The binder covers a mostly helical surface of 2-amino-4-hydroxy-6-hydroxymethyldihydropteridine diphosphokinase, a folate-pathway enzyme, here from Frankiaceae. The patch mixes leucine and alanine with charged side chains and adjoining loops. Every structure and binding effect described here is computed rather than measured.

Target sequence: MAADPMAADPMAEAAHAVLALGSNLGDRWALLRAAVRQLDELLGVRACSSVYETDPVGGPEQDDYLNAVVLTAPAPPRELLAAVRAVEERARRTRTLRWGPRTLDVDVIALGTLHSDDPEIIIPHPRAHLRAFVCVPWLDVDPEATLPDHGRVADLVARMASAGELAGLRRASGRLGPDPSGPDPSGPDPSGTARTSTSAGELGAGGASA

Starting binder, 73 residues: MDFRDMSLFDFLRFVNRRRRRFFASGNYSYEDFFRDFFSGEEGREFYRSFSRNPYSSLLSSSYYSYYRDYLER

Predicted structure:
Amino acid sequence: MAADPMAADPMAEAAHAVLALGSNLGDRWALLRAAVRQLDELLGVRACSSVYETDPVGGPEQDDYLNAVVLTAPAPPRELLAAVRAVEERARRTRTLRWGPRTLDVDVIALGTLHSDDPEIIIPHPRAHLRAFVCVPWLDVDPEATLPDHGRVADLVARMASAGELAGLRRASGRLGPDPSGPDPSGPDPSGTARTSTSAGELGAGGASA
Amino acid sequence: MDFRDMSLFDFLRFVNRRRRRFFASGNYSYEDFFRDFFSGEEGREFYRSFSRNPYSSLLSSSYYSYYRDYLER
Repeated sequence: MAADPMAADPMAEAAHAVLALGSNLGDRWALLRAAVRQLDELLGVRACSSVYETDPVGGPEQDDYLNAVVLTAPAPPRELLAAVRAVEERARRTRTLRWGPRTLDVDVIALGTLHSDDPEIIIPHPRAHLRAFVCVPWLDVDPEATLPDHGRVADLVARMASAGELAGLRRASGRLGPDPSGPDPSGPDPSGTARTSTSAGELGAGGASA
Repeated sequence: MDFRDMSLFDFLRFVNRRRRRFFASGNYSYEDFFRDFFSGEEGREFYRSFSRNPYSSLLSSSYYSYYRDYLER
């Protein structure tokens, strides 16, 4: 008796979910670090990329984004959506000013080879193949990454590099979470030890998060 | 436990903690987790009361379809 194809377990085919994080206002590092902790509580985080900054494009008032990619345990698309909404909602509730700007964007990029046509959560993300601020950090955590319908992420990044589309994208010096590949002798709180540059460092990052 | 009043974050954390423990015990699928979860009292209480939570429509098809696929065959 063959299983119903509509009843197949899509997470049985996925090793992890790929999520993109972006923040362009407020204490961007604090927002990203909190998001990683919350995603770990809700889904289970397996890896975090380096953080990347993007120079502004199109004018002086463009967003200064910090971007990263996180791999989590796989979950059904609607659970991924719920986790994203819960994390973004918490970022909105931690405002220190009554009307101050505060943003955190979390996008679901891919879930193995799964396709979702749900208009509230389209998987794979329809524009990820065009975004260096997604593809570059994704390669940090998965050098063999593939994006359904678009091939190897390494090839996408190579094409972007040849077209000059990586200009203004640079690796920032901080980290989002513990490095699972090795111990960190520099201490348990890197952001707490860099008191002169933690909140003001990494200037010039542009808004390229979607 | 009353899932009706639980915030979305706290509810997802509750489920994920059980899922992590379940997966740590072996190589189980997500589908096996929901079958095990719904066979216990916490899962049955979730099934009975979650429909009144404001977030139920967001999540119900994920949980109910896994439950239905195993128990109605």

The binder initially meets the target through helices 1, 2 and 4. Mutations always refer to the binder, and each candidate is compared with the baseline, the best design so far.

What does F9Y+E31P do, given that F9 in helix 1 lies against target Q38, E41, L42, A86 and R90, while E31 in helix 2 has no lasting partner? The pair is expected to enhance affinity and becomes the baseline. Y9 keeps the ring's setting and hydrogen-bonds to target E41, P31 rests on target M6 and D9, and the backbone of binder Y30 bonds to D9. Tyrosine plausibly suits this partly greasy, partly polar spot, though either mutation could supply the gain.

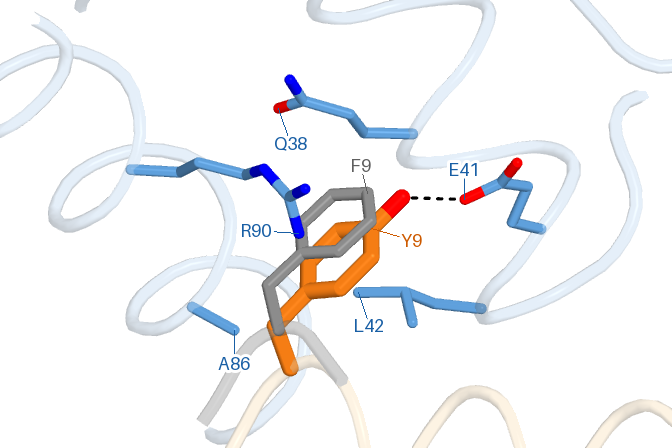
F9Y beside target Q38, E41, L42, A86 and R90, with the old side chain gray, the new one orange and target residues blue. The close-ups each come from a single predicted structure, whose polar contacts are dashed; the discussion ignores those that don't recur across predictions.

How does P31M+L59A fare, when P31 touches target M6 and D9, and L59 in helix 4 only grazes target R78 and A82? Predicted binding is much weaker, and no reliable bound arrangement emerges. Losing proline's rigidity or leucine's bulk could unsettle the binder's helices.

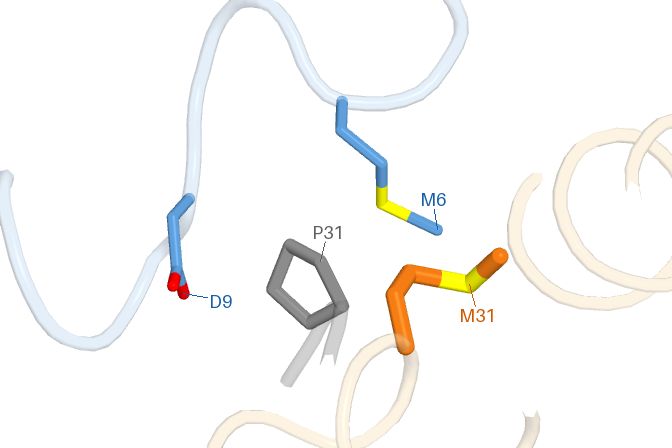
P31M overlaid on the earlier complex, near target M6 and D9.

In helix 4, L59 brushes target R78 and A82, S65 has no regular partner, and Y66 leans on target P76. What follows from L59K+S65R+Y66D? This candidate is a far poorer predicted binder, with its placement uncertain. Charges replacing two largely nonpolar side chains may be costly, but the three mutations cannot be separated.

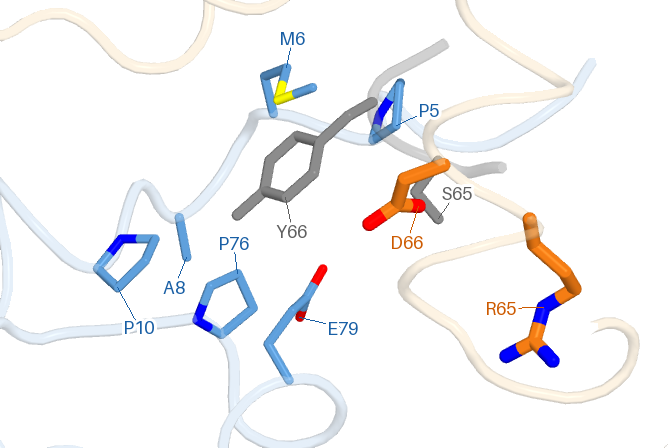
Y66D and S65R overlaid on the earlier complex, near target P5, M6, A8, P10, P76 and E79.

What about Y9I+N16A+R19K? Y9 lies among target Q38, L42, A86 and R90 and bonds to E41; N16 bonds to the backbone of target E41 and touches L42 and L43, which R19 skims. The combination is expected to reduce affinity greatly, and the binder cannot be placed with confidence. Neither isoleucine nor alanine can make side-chain hydrogen bonds, a likely part of the cost.

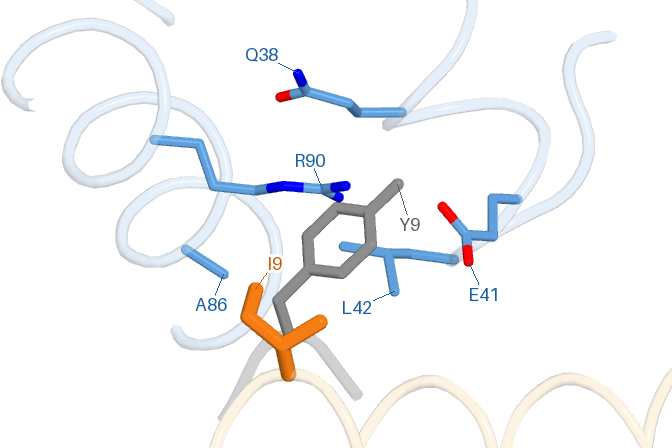
Y9I among target Q38, E41, L42, A86 and R90.

L12 sits on target L42 and A82, and S62 lightly touches target P76, R78 and E79. Which way does L12V+S62K go? It is predicted to bind more weakly. V12 reaches target L42, A82 and A83, but K62 finds no stable partner and the binder moves. Binder R17 gains a salt bridge to target E41 as R20 loses its bridge to target D40. Shorter valine may fit only after this adjustment, or lysine may be responsible.

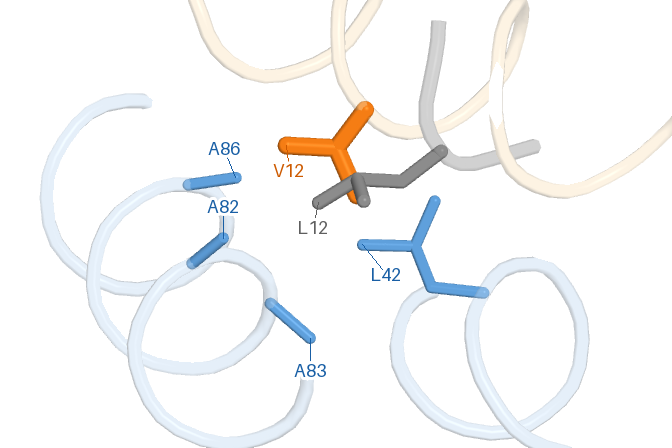
L12V with target L42, A82, A83 and A86.

F11 and V15 make no sustained target contact, whereas Y30 touches target P10, M11, A75 and P76 and has hydrogen bonds with D9 and the backbone of P74. What is the effect of F11S+V15L+Y30L? Predicted binding is stronger, and all three mutations enter the baseline. S11 stays unengaged, L15 grazes target E79, and L30 keeps only target M11. The binder resettles, bringing its F34 onto target P76. That nonpolar contact may help, but the contacts do not fully explain the gain.

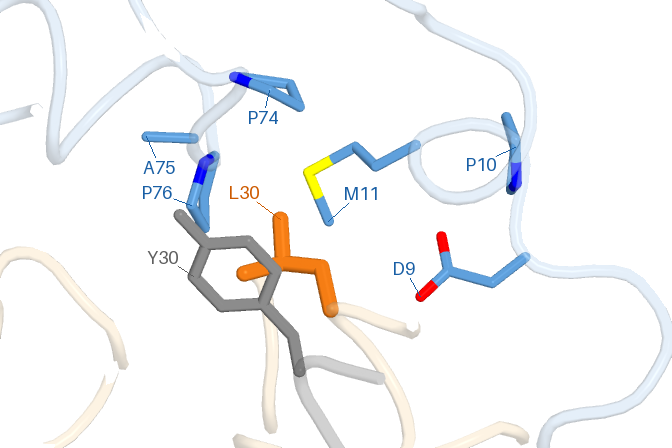
Y30L near target D9, P10, M11, P74, A75 and P76.

How does L12G+Y63F compare, with L12 covering target L42, A82 and A83, and Y63 lacking a steady partner? The change is computed to be highly unfavorable, leaving no trustworthy complex. Glycine removes the side chain from a hydrophobic patch and tends to destabilize helices, making it the likelier cause.

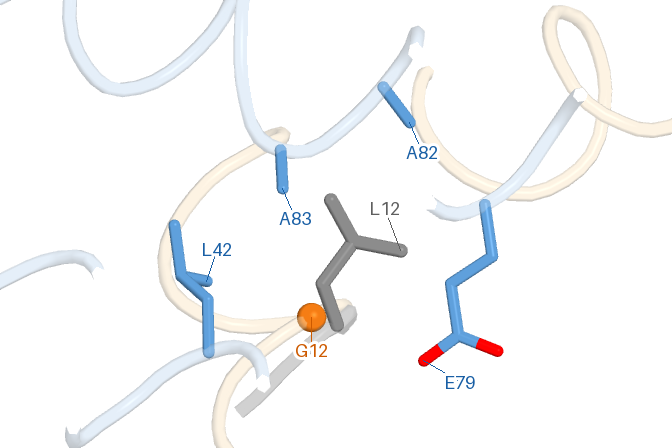
L12G facing target L42, E79, A82 and A83.

Y9 still bonds to target E41 amid Q38, L42, A86 and R90, and S62 now has no consistent contact. What happens with Y9F+S62K? This candidate is predicted to bind much more weakly, in an altered position. F9 keeps the same neighbors without the hydrogen bond, and K62 presses against target R78. Both the missing hydroxyl and repulsion between positive charges could contribute.

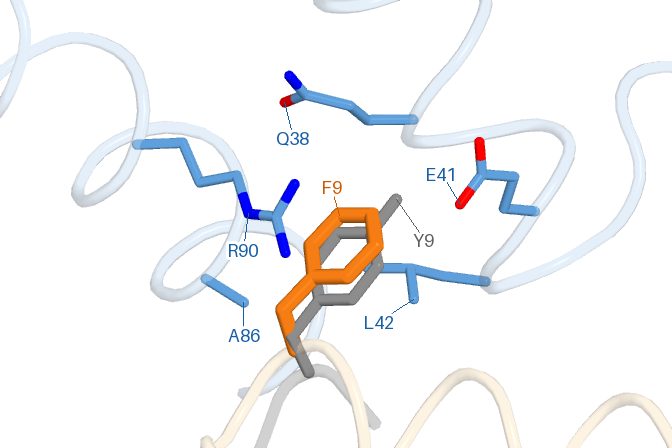
Y9F beside target Q38, E41, L42, A86 and R90.

What is the result of L12A+L15E, where L12 rests on target L42, A82 and A83, and L15 just reaches target E79? It is expected to reduce affinity sharply, with no dependable binding geometry. Alanine probably leaves the hydrophobic patch underfilled, while glutamate would put one negative charge near another.

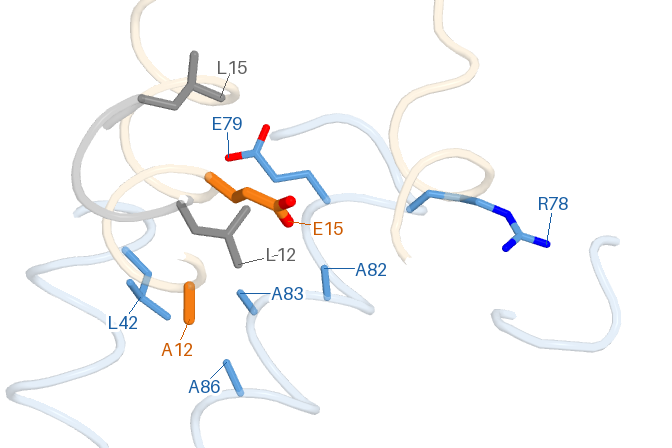
L12A and L15E overlaid on the earlier complex, with target L42, R78, E79, A82, A83 and A86.

And L12E+Y55F, which replaces that same leucine over target L42, A82 and A83, along with a loop tyrosine that has no regular target partner? Predicted binding is far weaker, and the binder's location is unresolved. Burying a carboxylate against leucine and alanines would be expensive, although Y55F is not tested alone.

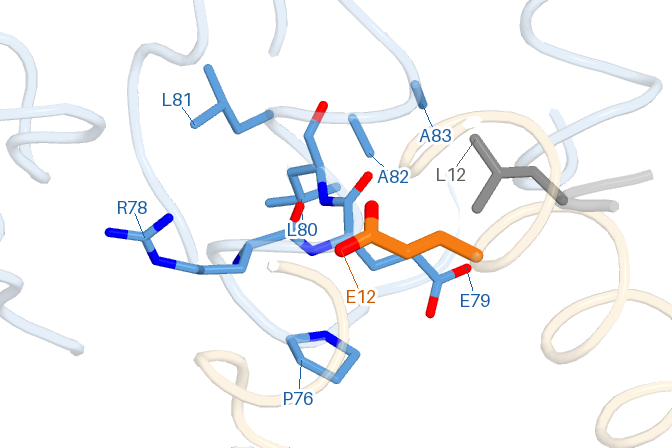
L12E overlaid on the earlier complex, near target P76, R78, E79, L80, L81, A82 and A83.

In helix 2, L30 touches target M11 and R35 has no lasting target contact. Where does L30N+R35Y lead? It gives a much poorer predicted binder. Neither new residue engages the target, and as the binder moves, its P31 leaves target D9 and its F34 leaves target P76. Polar asparagine may be unable to hold this helix against methionine.

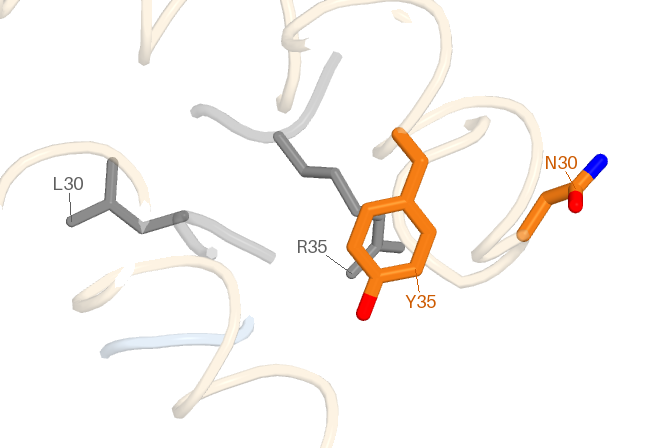
L30N and R35Y, with the earlier binder overlaid on the new complex and no target residue close enough to draw.

What comes of L15A+Y64N, when L15 only skims target E79 and Y64 has no stable target partner? The pair is computed to be strongly unfavorable. A15 still skims E79 and N64 stays unengaged. Elsewhere, binder L30 and P31 gain contacts with target P74 and M11, but Y9 loses target A86, P31 loses D9, and R13 loses its salt bridge to E41. Local contacts do not explain this; the larger side chains may support the binder's own fold.

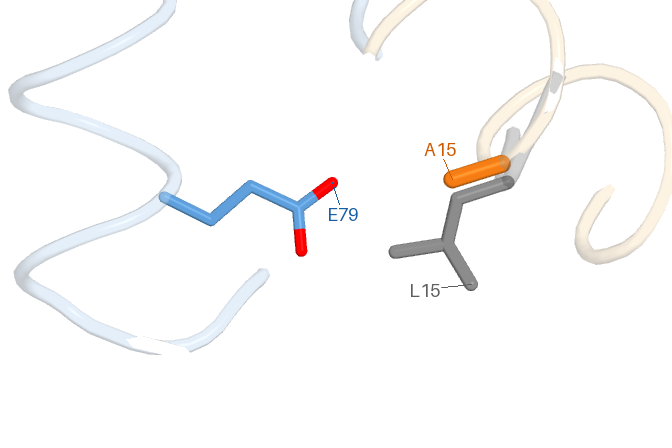
L15A next to target E79.

Y9 nestles among target Q38, L42, A86 and R90 while bonding to E41, and D10 brushes target R90. How does Y9P+D10N turn out? It is predicted to bind far more weakly and has no convincing placement. Proline removes both ring and hydroxyl and may distort helix 1, which seems more consequential than neutralizing D10.

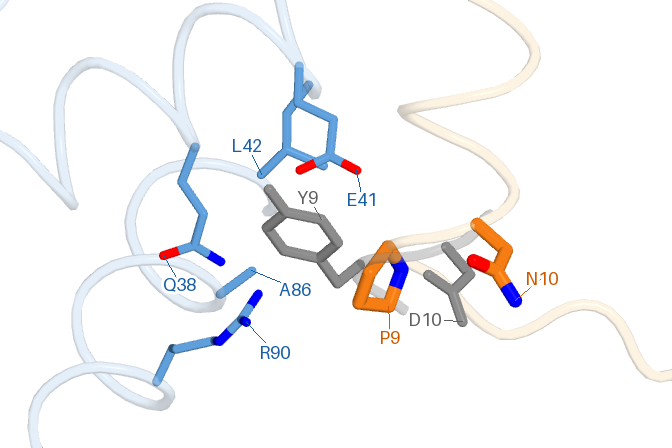
Y9P and D10N near target Q38, E41, L42, A86 and R90.

Neither S62 nor R68 in helix 4 holds a steady target contact. What does S62A+R68E do? It is expected to enhance affinity and becomes the baseline. A62 settles against target R78 and E79, while E68 remains unengaged. Small, helix-favoring alanine may fit against these side chains better than serine or lysine, though the charge reversal could also contribute.

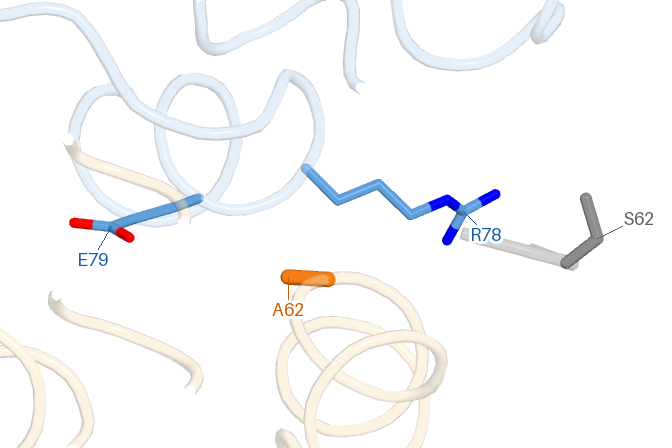
S62A beside target R78 and E79, with the earlier binder overlaid on the new complex.

R13 forms a salt bridge with target E41, and F34 lies on target P76. What is the outcome of R13A+F34A? Predicted binding is weaker. A13 only grazes target E41 and L42, A34 loses contact, and binder R20 gives up its bonds to target D40. Binder N16 picks up the backbone of D40 and L30 reaches P76, which may partly offset the losses.

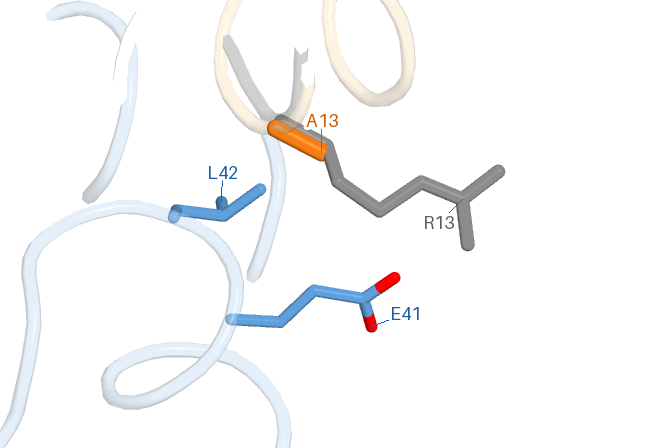
R13A beside target E41 and L42.

L8 rests on target A82 and A86, while N16 bonds to the backbone of target E41 and touches L42 and L43. How does L8Q+N16L fare? It is a much poorer predicted binder. Q8 disengages, and L16 touches target L42 and E79 without the hydrogen bond. The binder shifts and gains some contacts, but its Y9 loses target A86, L12 loses A83, and R20 loses the salt bridge to D40. Each mutation plausibly puts the opposite polarity where the original matched its surroundings.

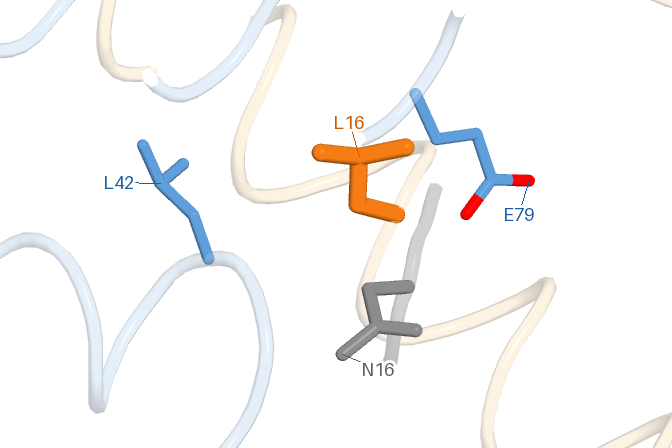
N16L near target L42 and E79, with the earlier binder overlaid on the new complex.

The best design carries F9Y+F11S+V15L+Y30L+E31P+S62A+R68E. It is predicted to bind much more tightly than the starting binder, with a confidently modelled interface.

Final sequence: MDFRDMSLYDSLRFLNRRRRRFFASGNYSLPDFFRDFFSGEEGREFYRSFSRNPYSSLLSSAYYSYYEDYLER

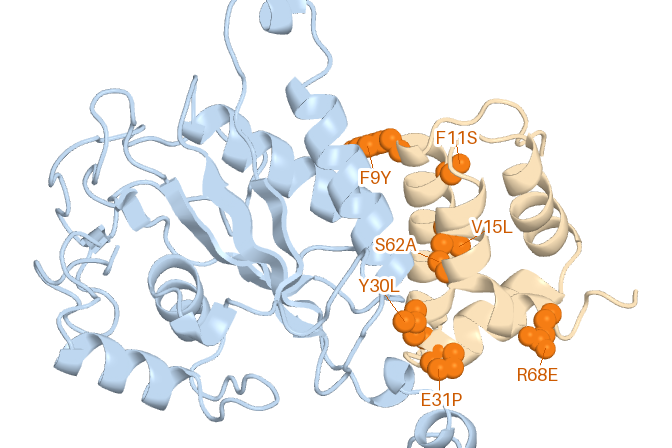
The final complex, with the target pale blue, the binder pale orange and side chains that differ from the start as orange spheres.

The predictions favor an interface built around binder helix 1, with the caution that no mutation is tested alone. Leucines at 8 and 12 cover the hydrophobic patch formed by target L42, A82, A83 and A86. Tyrosine at 9 combines an aromatic ring with hydrogen bonds to target E41 and R90 in the final model, and asparagine at 16 engages the backbone of E41. Arginines at 13, 19 and 20 pair with target E41, E79 and D40, respectively.

Around this core, the models favor nonpolar side chains in helix 2, with binder L30 on target M11 and A75, P31 on A12, and F34 on P76. In helix 4, binder L58 lies on target R78, L81 and A82, and a small A62 fits against R78 and E79, flanked by hydrogen bonds from binder S61 to R78 and Y63 to E79. The predictions argue against shrinking or charging position 12, replacing Y9 or N16, making 8 or 30 polar, and placing lysine at 62. They also counsel care with bulky residues such as L15, L59 and Y64, which may matter despite little direct contact with the target.